Scientist: The target is the ESAT-6-like protein from an unclassified Microbacterium: MSDLRVTPESLHAAAGRLRAESGRIDAALSGLDAEVSRLRGEWEGTAQVAYNNAQQQWSATLEQMRDALHRISTATDNIADDYVTADRASAARFG

The starting minibinder is: SYIEKLKGALARPVKILEDLDEAAKGSDSEEIKNKFRDATEEVSAIASRANELLDELQEMIDEAENS

A model of the two together, with the target as the first chain:
């Protein structure tokens, strides 16, 4: 099992890692687009059309992943903030 | 290959979310448990579709190189 524990620090760290992975997906998408464009320039007619259609599908799917990771990262930060609020309320009884 | 690099890049966020989903199972909050389960399911489904498309790309490349 993972050693991840649900604490404000671990949630903010996970949110940051999801943001970093979203950036890596965006960079990889740019690299794939460039590589497919180079290959397409070497091919003719029907093969070019097939690659253009496939490229549109990859781009849409990878953009969907990038967007989902950003949204989920923000929600994870919000949940972490809720944990900080509850923890401070408990600690305030002593101090 | 570049396709293998992309498959690796898709797997990391799935693992991060699977770990969060597992950790969240201990929460008393049904909202938190549902949010991480739903997030994991969503990202896993997107990754599965992306992997299928990358497999199709590899086949197209293989066929063009053998033509």
């Amino acid at each position: 099992m993972s050693d991840l524990r649900v604490t404000p620090e671990s949630l903010h760290a996970a949110a940051g890692r999801l943001r970093a992975e979203s950036g890596r997906i965006d960079a990889a998408l740019s690299g794939l687009d460039a590589e497919v464009s180079r290959l397409r320039g070497e091919w003719e007619g029907t093969a070019q059309v097939a690659y253009n259609n496939a490229q549109q599908q990859w781009s849409a799917t990878l953009e969907q992943m990038r967007d989902a990771l950003h949204r989920i990262s923000t929600a994870t930060d919000n949940i972490a903030d809720d944990y900080v609020t509850a923890d401070r309320a408990s600690a305030a009884r002593f101090g | 290959s570049y396709i293998e690099k992309l498959k690796g890049a898709l797997a990391r966020p799935v693992k991060i979310l699977e770990d969060l989903d597992e950790a969240a199972k201990g929460s008393d909050s049904e909202e938190i448990k549902n949010k991480f389960r739903d997030a994991t399911e969503e990202v896993s489904a997107i990754a599965s579709r992306a992997n299928e498309l990358l497999d199709e790309l590899q086949e197209m490349i293989d066929e063009a190189e053998n033509s």

Colleague: The structures and binding effects here are a model's predictions, presumably sensible ones, and none is a measurement.

Scientist: What does P13A do to the binder?

Colleague: It brings a large predicted gain and becomes the incumbent. Pro13, in the binder's first helix, touches the target's Glu21 and Leu69. Ala13 keeps only Leu69, but binder Leu6 and Ala9 now reach target Ile25. Proline lacks the backbone hydrogen that helices rely on, so removing it probably lets this helix settle better.

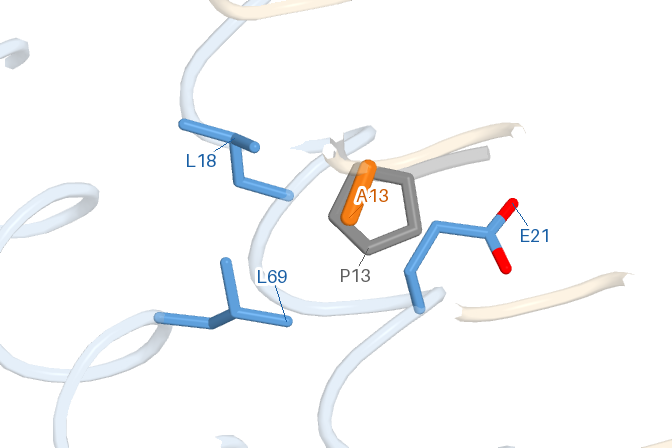
P13A near target Leu18, Glu21 and Leu69, with the old side chain gray, the new one orange and target residues blue. Here and below, any dashes link polar atoms that lie close in one sampled model; the text follows the consensus of the predictions, so the two can differ.

Scientist: And D19N, further along that helix?

Colleague: Predicted affinity is lower. Asp19 only grazes the target's Ser2 and Leu4, and Asn19 has no stable partner. Such faint contacts hardly explain the loss.

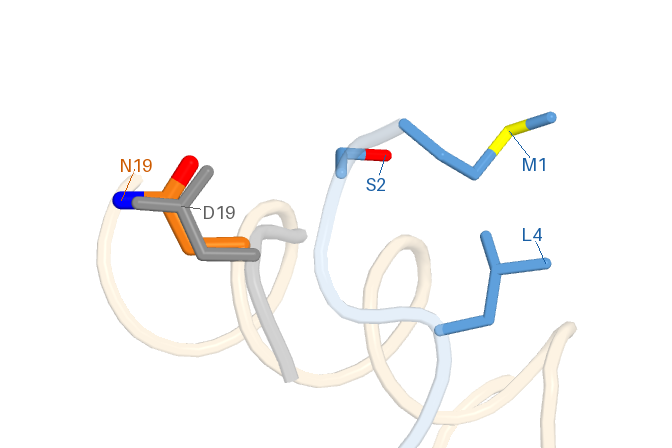
D19N beside target Met1, Ser2 and Leu4.

Scientist: How about R12W+E22D+L57M?

Colleague: That is a large predicted loss. Trp12 still touches target Glu21 but gives up arginine's salt bridge. In the second helix, Leu57 nestles among target Leu32, Val36, Tyr51 and Trp58, while Met57 reaches only Ala54 and Trp58. Binder position 22 has no lasting contact either way. The lost bridge and thinner packing could both matter.

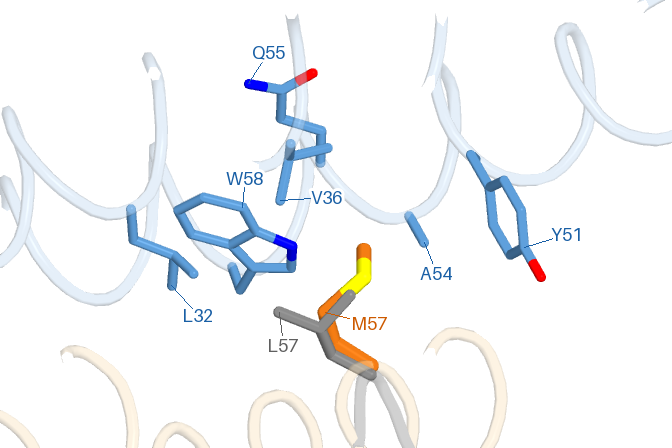
L57M among target Leu32, Val36, Tyr51, Ala54, Gln55 and Trp58.

Scientist: What about N34D?

Colleague: Predicted affinity is essentially unchanged, and the incumbent stays. Neither side chain engages the target from this spot on the second helix.

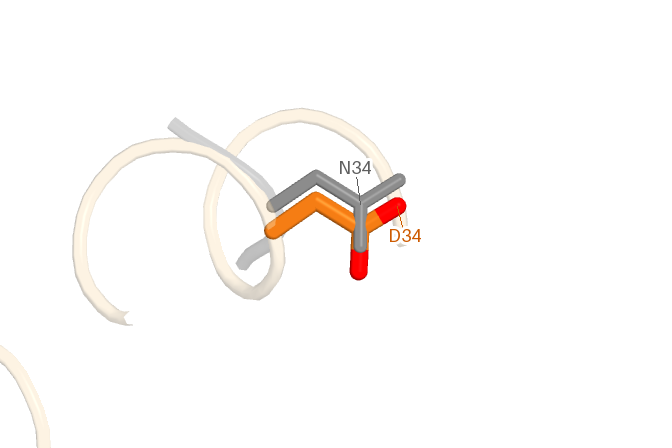
N34D, with no target residue close enough to draw.

Scientist: How does Y2K+I16F+E22Q fare?

Colleague: Predicted affinity is much lower, and the model cannot place the binder reliably. In the incumbent, Tyr2 covers target Ala28, Gly31 and Leu32, and Ile16 meets target Arg17 and Leu18. Losing the first ring or crowding the second site seems likelier to hurt than changing the noncontacting Glu22.

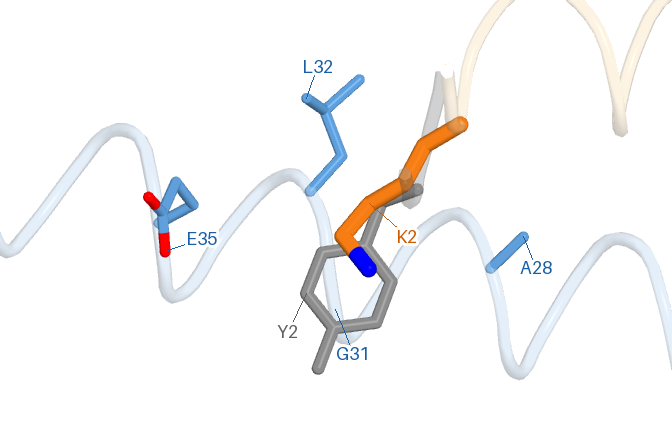
Y2K near target Ala28, Gly31, Leu32 and Glu35.

Scientist: And L6K+E22Y+A47L?

Colleague: The predicted loss is large, with no trustworthy arrangement of the complex. Binder Leu6 sits among target Ile25, Ala28, Leu32 and Leu62, a greasy setting ill suited to lysine's charge. But binder Ala47, which brushes target Met65, also grows, and position 22 changes too, so the cause is uncertain.

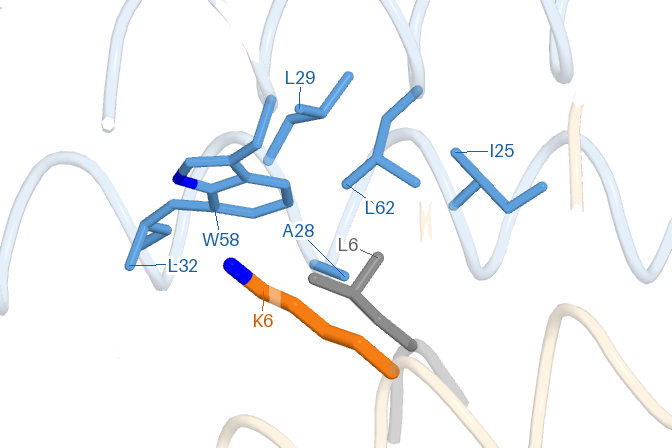
L6K amid target Ile25, Ala28, Leu29, Leu32, Trp58 and Leu62.

Scientist: What happens with I16K+L57Q+A64S?

Colleague: Predicted affinity is far lower, and the binding geometry is unresolved. Three nonpolar binder residues turn polar: Ile16 by target Arg17 and Leu18, Leu57 in the cluster around target Trp58, and Ala64 against target Trp43. Burying polar groups is costly, and Lys16 might also repel that arginine.

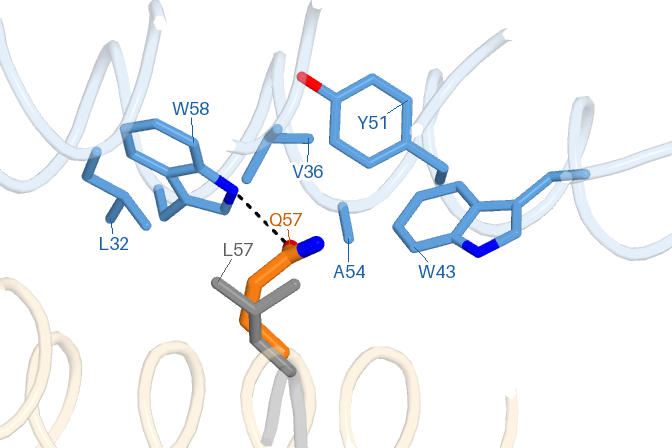
L57Q with target Leu32, Val36, Trp43, Tyr51, Ala54 and Trp58.

Scientist: Where does Y2H+I32L+A45S leave us?

Colleague: Predicted affinity is about level, so the incumbent remains. His2 retains target Gly31 and Leu32 but loses Ala28. Binder Leu32 keeps isoleucine's contact with target Ile79 and trades Tyr83 for Val6. Binder position 45 stays off the interface. A ring for a ring and one branched hydrophobe for another seem tolerable, at least together.

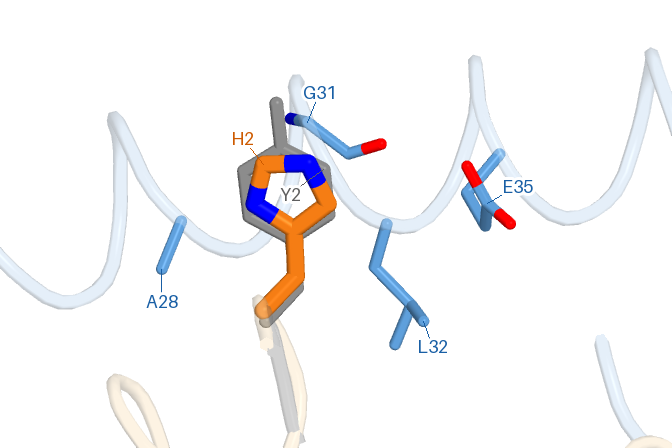
Y2H alongside target Ala28, Gly31, Leu32 and Glu35.

Scientist: What about A64V, near the binder's C-terminus?

Colleague: It gives a predicted loss. Val64 keeps alanine's contact with target Trp43 and adds Tyr51, while binder Met60 picks up target Ala54. The added contacts don't account for the result.

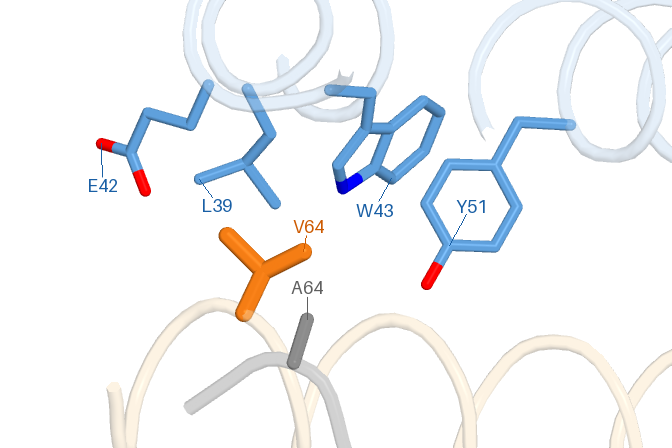
A64V by target Leu39, Glu42, Trp43 and Tyr51.

Scientist: And E42M?

Colleague: There is no real predicted change, and it isn't kept. Binder Glu42 forms a salt bridge with target Arg71, whereas Met42 leans on target Ile72. Hydrophobic contact may compensate for the missing charge pair.

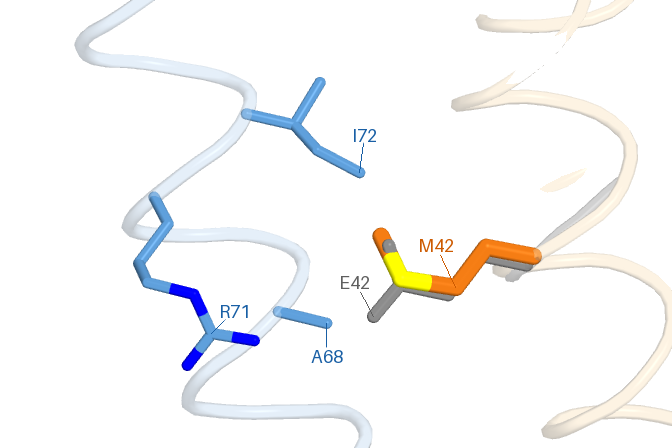
E42M next to target Ala68, Arg71 and Ile72.

Scientist: What does L6M+I16L+L54I do?

Colleague: It causes a large predicted loss and leaves the binder's placement uncertain. Leu6 normally fills the patch by target Ile25, Ile16 rests on target Arg17 and Leu18, and Leu54 skims target Leu32 and Leu62. All three replacements are hydrophobic, which suggests shape matters at one or more of these sites.

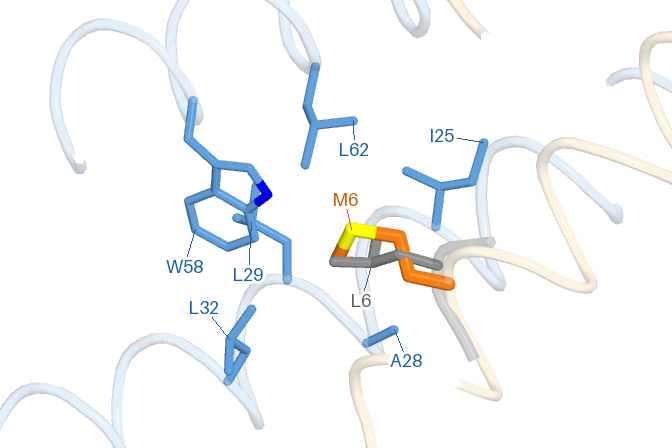
L6M surrounded by target Ile25, Ala28, Leu29, Leu32, Trp58 and Leu62.

Scientist: How about Y2R+A9G+I46Y?

Colleague: Predicted affinity is much lower. Arg2 gains a salt bridge to target Glu35 but loses Ala28. Gly9 has only a faint hold on target Ile25, and Tyr46 keeps isoleucine's partners, target Gln64 and Met65. Elsewhere, the binder gains contacts with target Met65 and Leu62 and loses others with Leu11 and Thr61. Glycine may weaken the helix, or tyrosine may shift the fit.

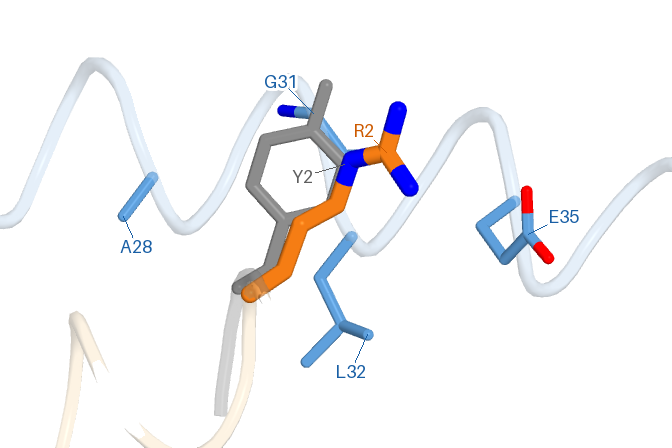
Y2R close to target Ala28, Gly31, Leu32 and Glu35.

Scientist: And K35A+E59R+A64V?

Colleague: This is a predicted gain, and the design becomes the incumbent with all three mutations. Binder position 35 grazes target Ile79 before and after, position 59 has no steady partner, and Val64 touches target Trp43 as alanine does. The contacts offer no explanation, though helix stability or overall charge might.

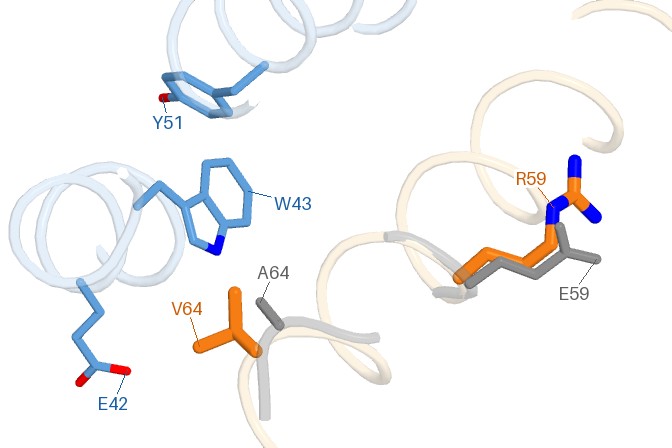
A64V and E59R, shown with target Glu42, Trp43 and Tyr51.

Scientist: What does A9K do from there?

Colleague: The predicted loss is large, and the model finds no dependable way to seat the binder. Ala9 lies against target Ile25, where a long, charged side chain probably fits poorly.

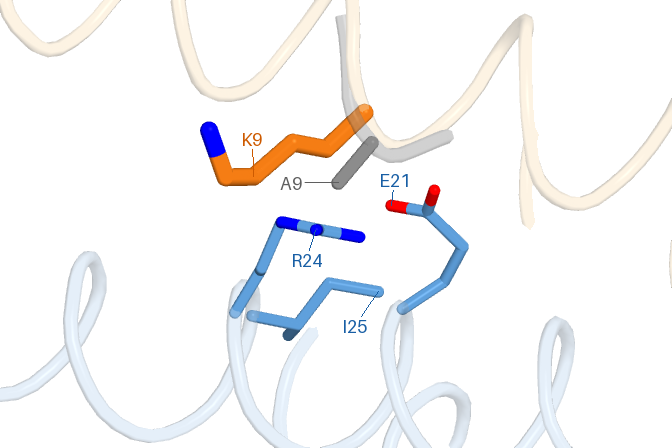
A9K laid onto the earlier design's pose, near target Glu21, Arg24 and Ile25.

Scientist: And A9N?

Colleague: Predicted affinity is far lower here too. Asn9 keeps target Ile25, adds Arg24 and hydrogen-bonds to Glu21, and the backbone of binder Ile61 bonds to target Tyr51. Despite those additions, the site seems to prefer something small, nonpolar and helix-friendly.

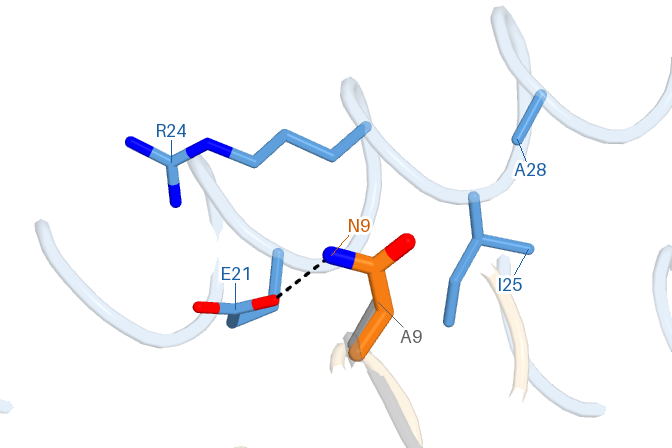
A9N among target Glu21, Arg24, Ile25 and Ala28.

Scientist: What comes of L6Y+L10F+I32W?

Colleague: A large predicted loss, without a credible bound structure. In the incumbent, Leu6 and Leu10 share target Leu62, Leu10 also meets Met65, and Ile32 touches target Ile79 and Tyr83. Three aromatic replacements may simply add too much bulk, though none is tested alone.

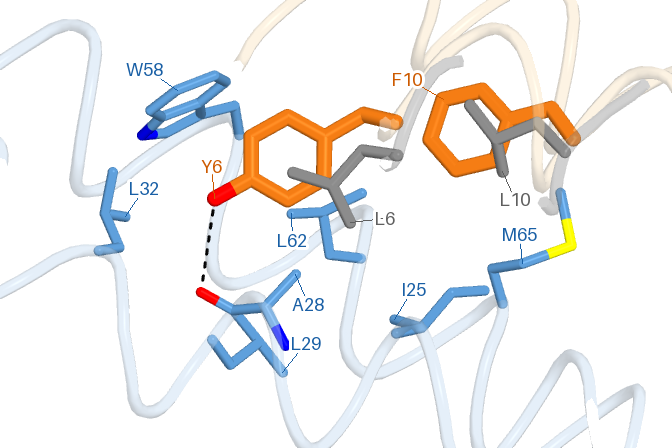
L6Y and L10F with target Ile25, Ala28, Leu29, Leu32, Trp58, Leu62 and Met65.

Scientist: How does L10Q+R12F+L53F compare?

Colleague: Its predicted affinity is much lower. Gln10 keeps target Met65 but loses Leu62, and Phe12 touches target Glu21 without a salt bridge. Phe53 retains leucine's partners, target Gln57, Trp58 and Thr61. Binder Leu54 gains target Trp58, while binder Leu17 and Arg49 lose target Ile72 and Thr61, respectively. The weakened hydrophobic core and missing bridge are both plausible causes.

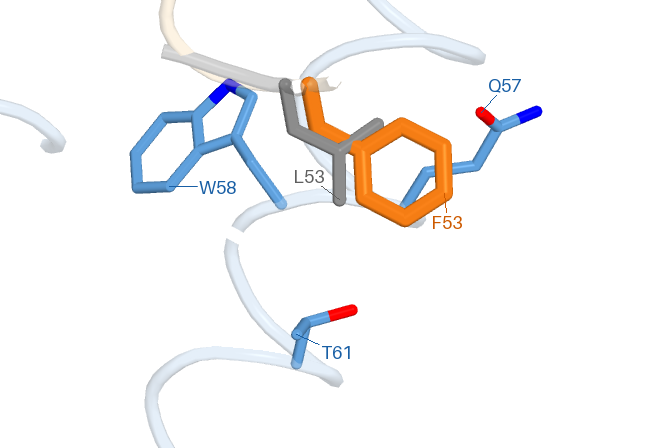
L53F against target Gln57, Trp58 and Thr61.

Scientist: What if V64A restores the alanine?

Colleague: Predicted affinity barely moves, so the incumbent keeps Val64. Both residues touch target Trp43, and with alanine, binder Met60 also reaches target Ala54. The earlier gain therefore probably comes from K35A, E59R or both.

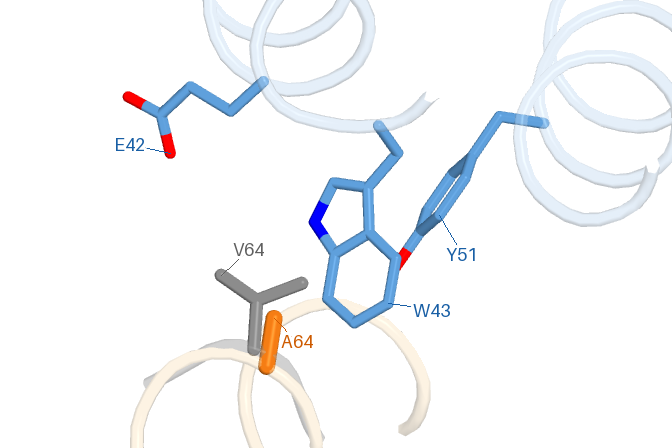
V64A beside target Glu42, Trp43 and Tyr51.

Scientist: And Y2E?

Colleague: That produces a large predicted loss. Tyr2 spans target Ala28, Gly31, Leu32 and Glu35, while Glu2 holds only Gly31 and Leu32. Histidine is tolerated with those same partners, so I suspect the missing ring or repulsion from target Glu35.

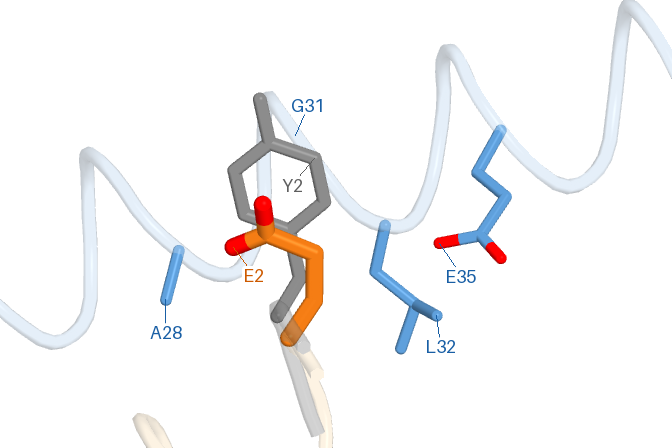
Y2E facing target Ala28, Gly31, Leu32 and Glu35.

Scientist: Which design is best overall?

Colleague: The one carrying P13A+K35A+E59R+A64V, a large predicted gain over the start, with a confidently modelled interface: SYIEKLKGALARAVKILEDLDEAAKGSDSEEIKNAFRDATEEVSAIASRANELLDELQRMIDEVENS

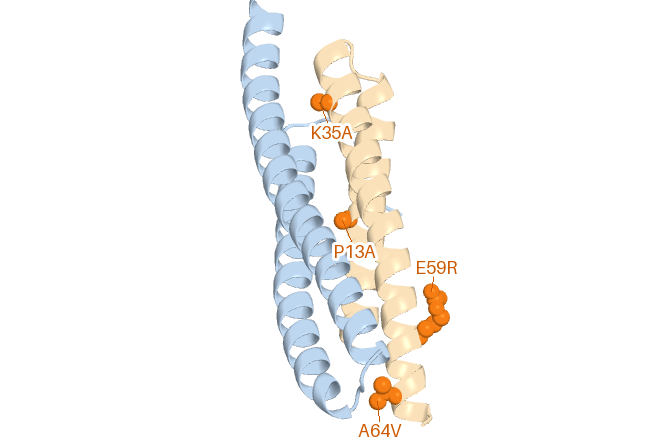
The final complex, with the target pale blue, the binder pale orange and side chains that differ from the start as orange spheres.

Scientist: So what does this target want from a binder?

Colleague: The predictions favor two helices presenting a long, well-fitted hydrophobic face. On the binder's first helix, that means a ring at position 2, leucines at 6 and 10 against the target's patch around Leu62, and alanines at 9 and 13 against target Ile25 and Leu69. Binder Ile16, Leu17 and Leu20 extend the face toward target Leu18 and Leu4.

On the second helix, binder Ile32 and Phe36 cover target Ile79, Val43 and Ile46 meet target Met65, and Leu53 and Leu57 flank target Trp58. Met60 and a small hydrophobe at 64 reach target Trp43. Binder Arg12 seems worth keeping for its salt bridge to target Glu21, while position 42 accepts glutamate or methionine.

The predictions argue against proline at binder position 13, glutamate at 2, lysine or asparagine at 9, and asparagine at 19. They also discourage polar or bulky replacements in the hydrophobic face, though that evidence comes mostly from combined mutations. An extra hydrogen bond or salt bridge alone does not ensure higher predicted affinity.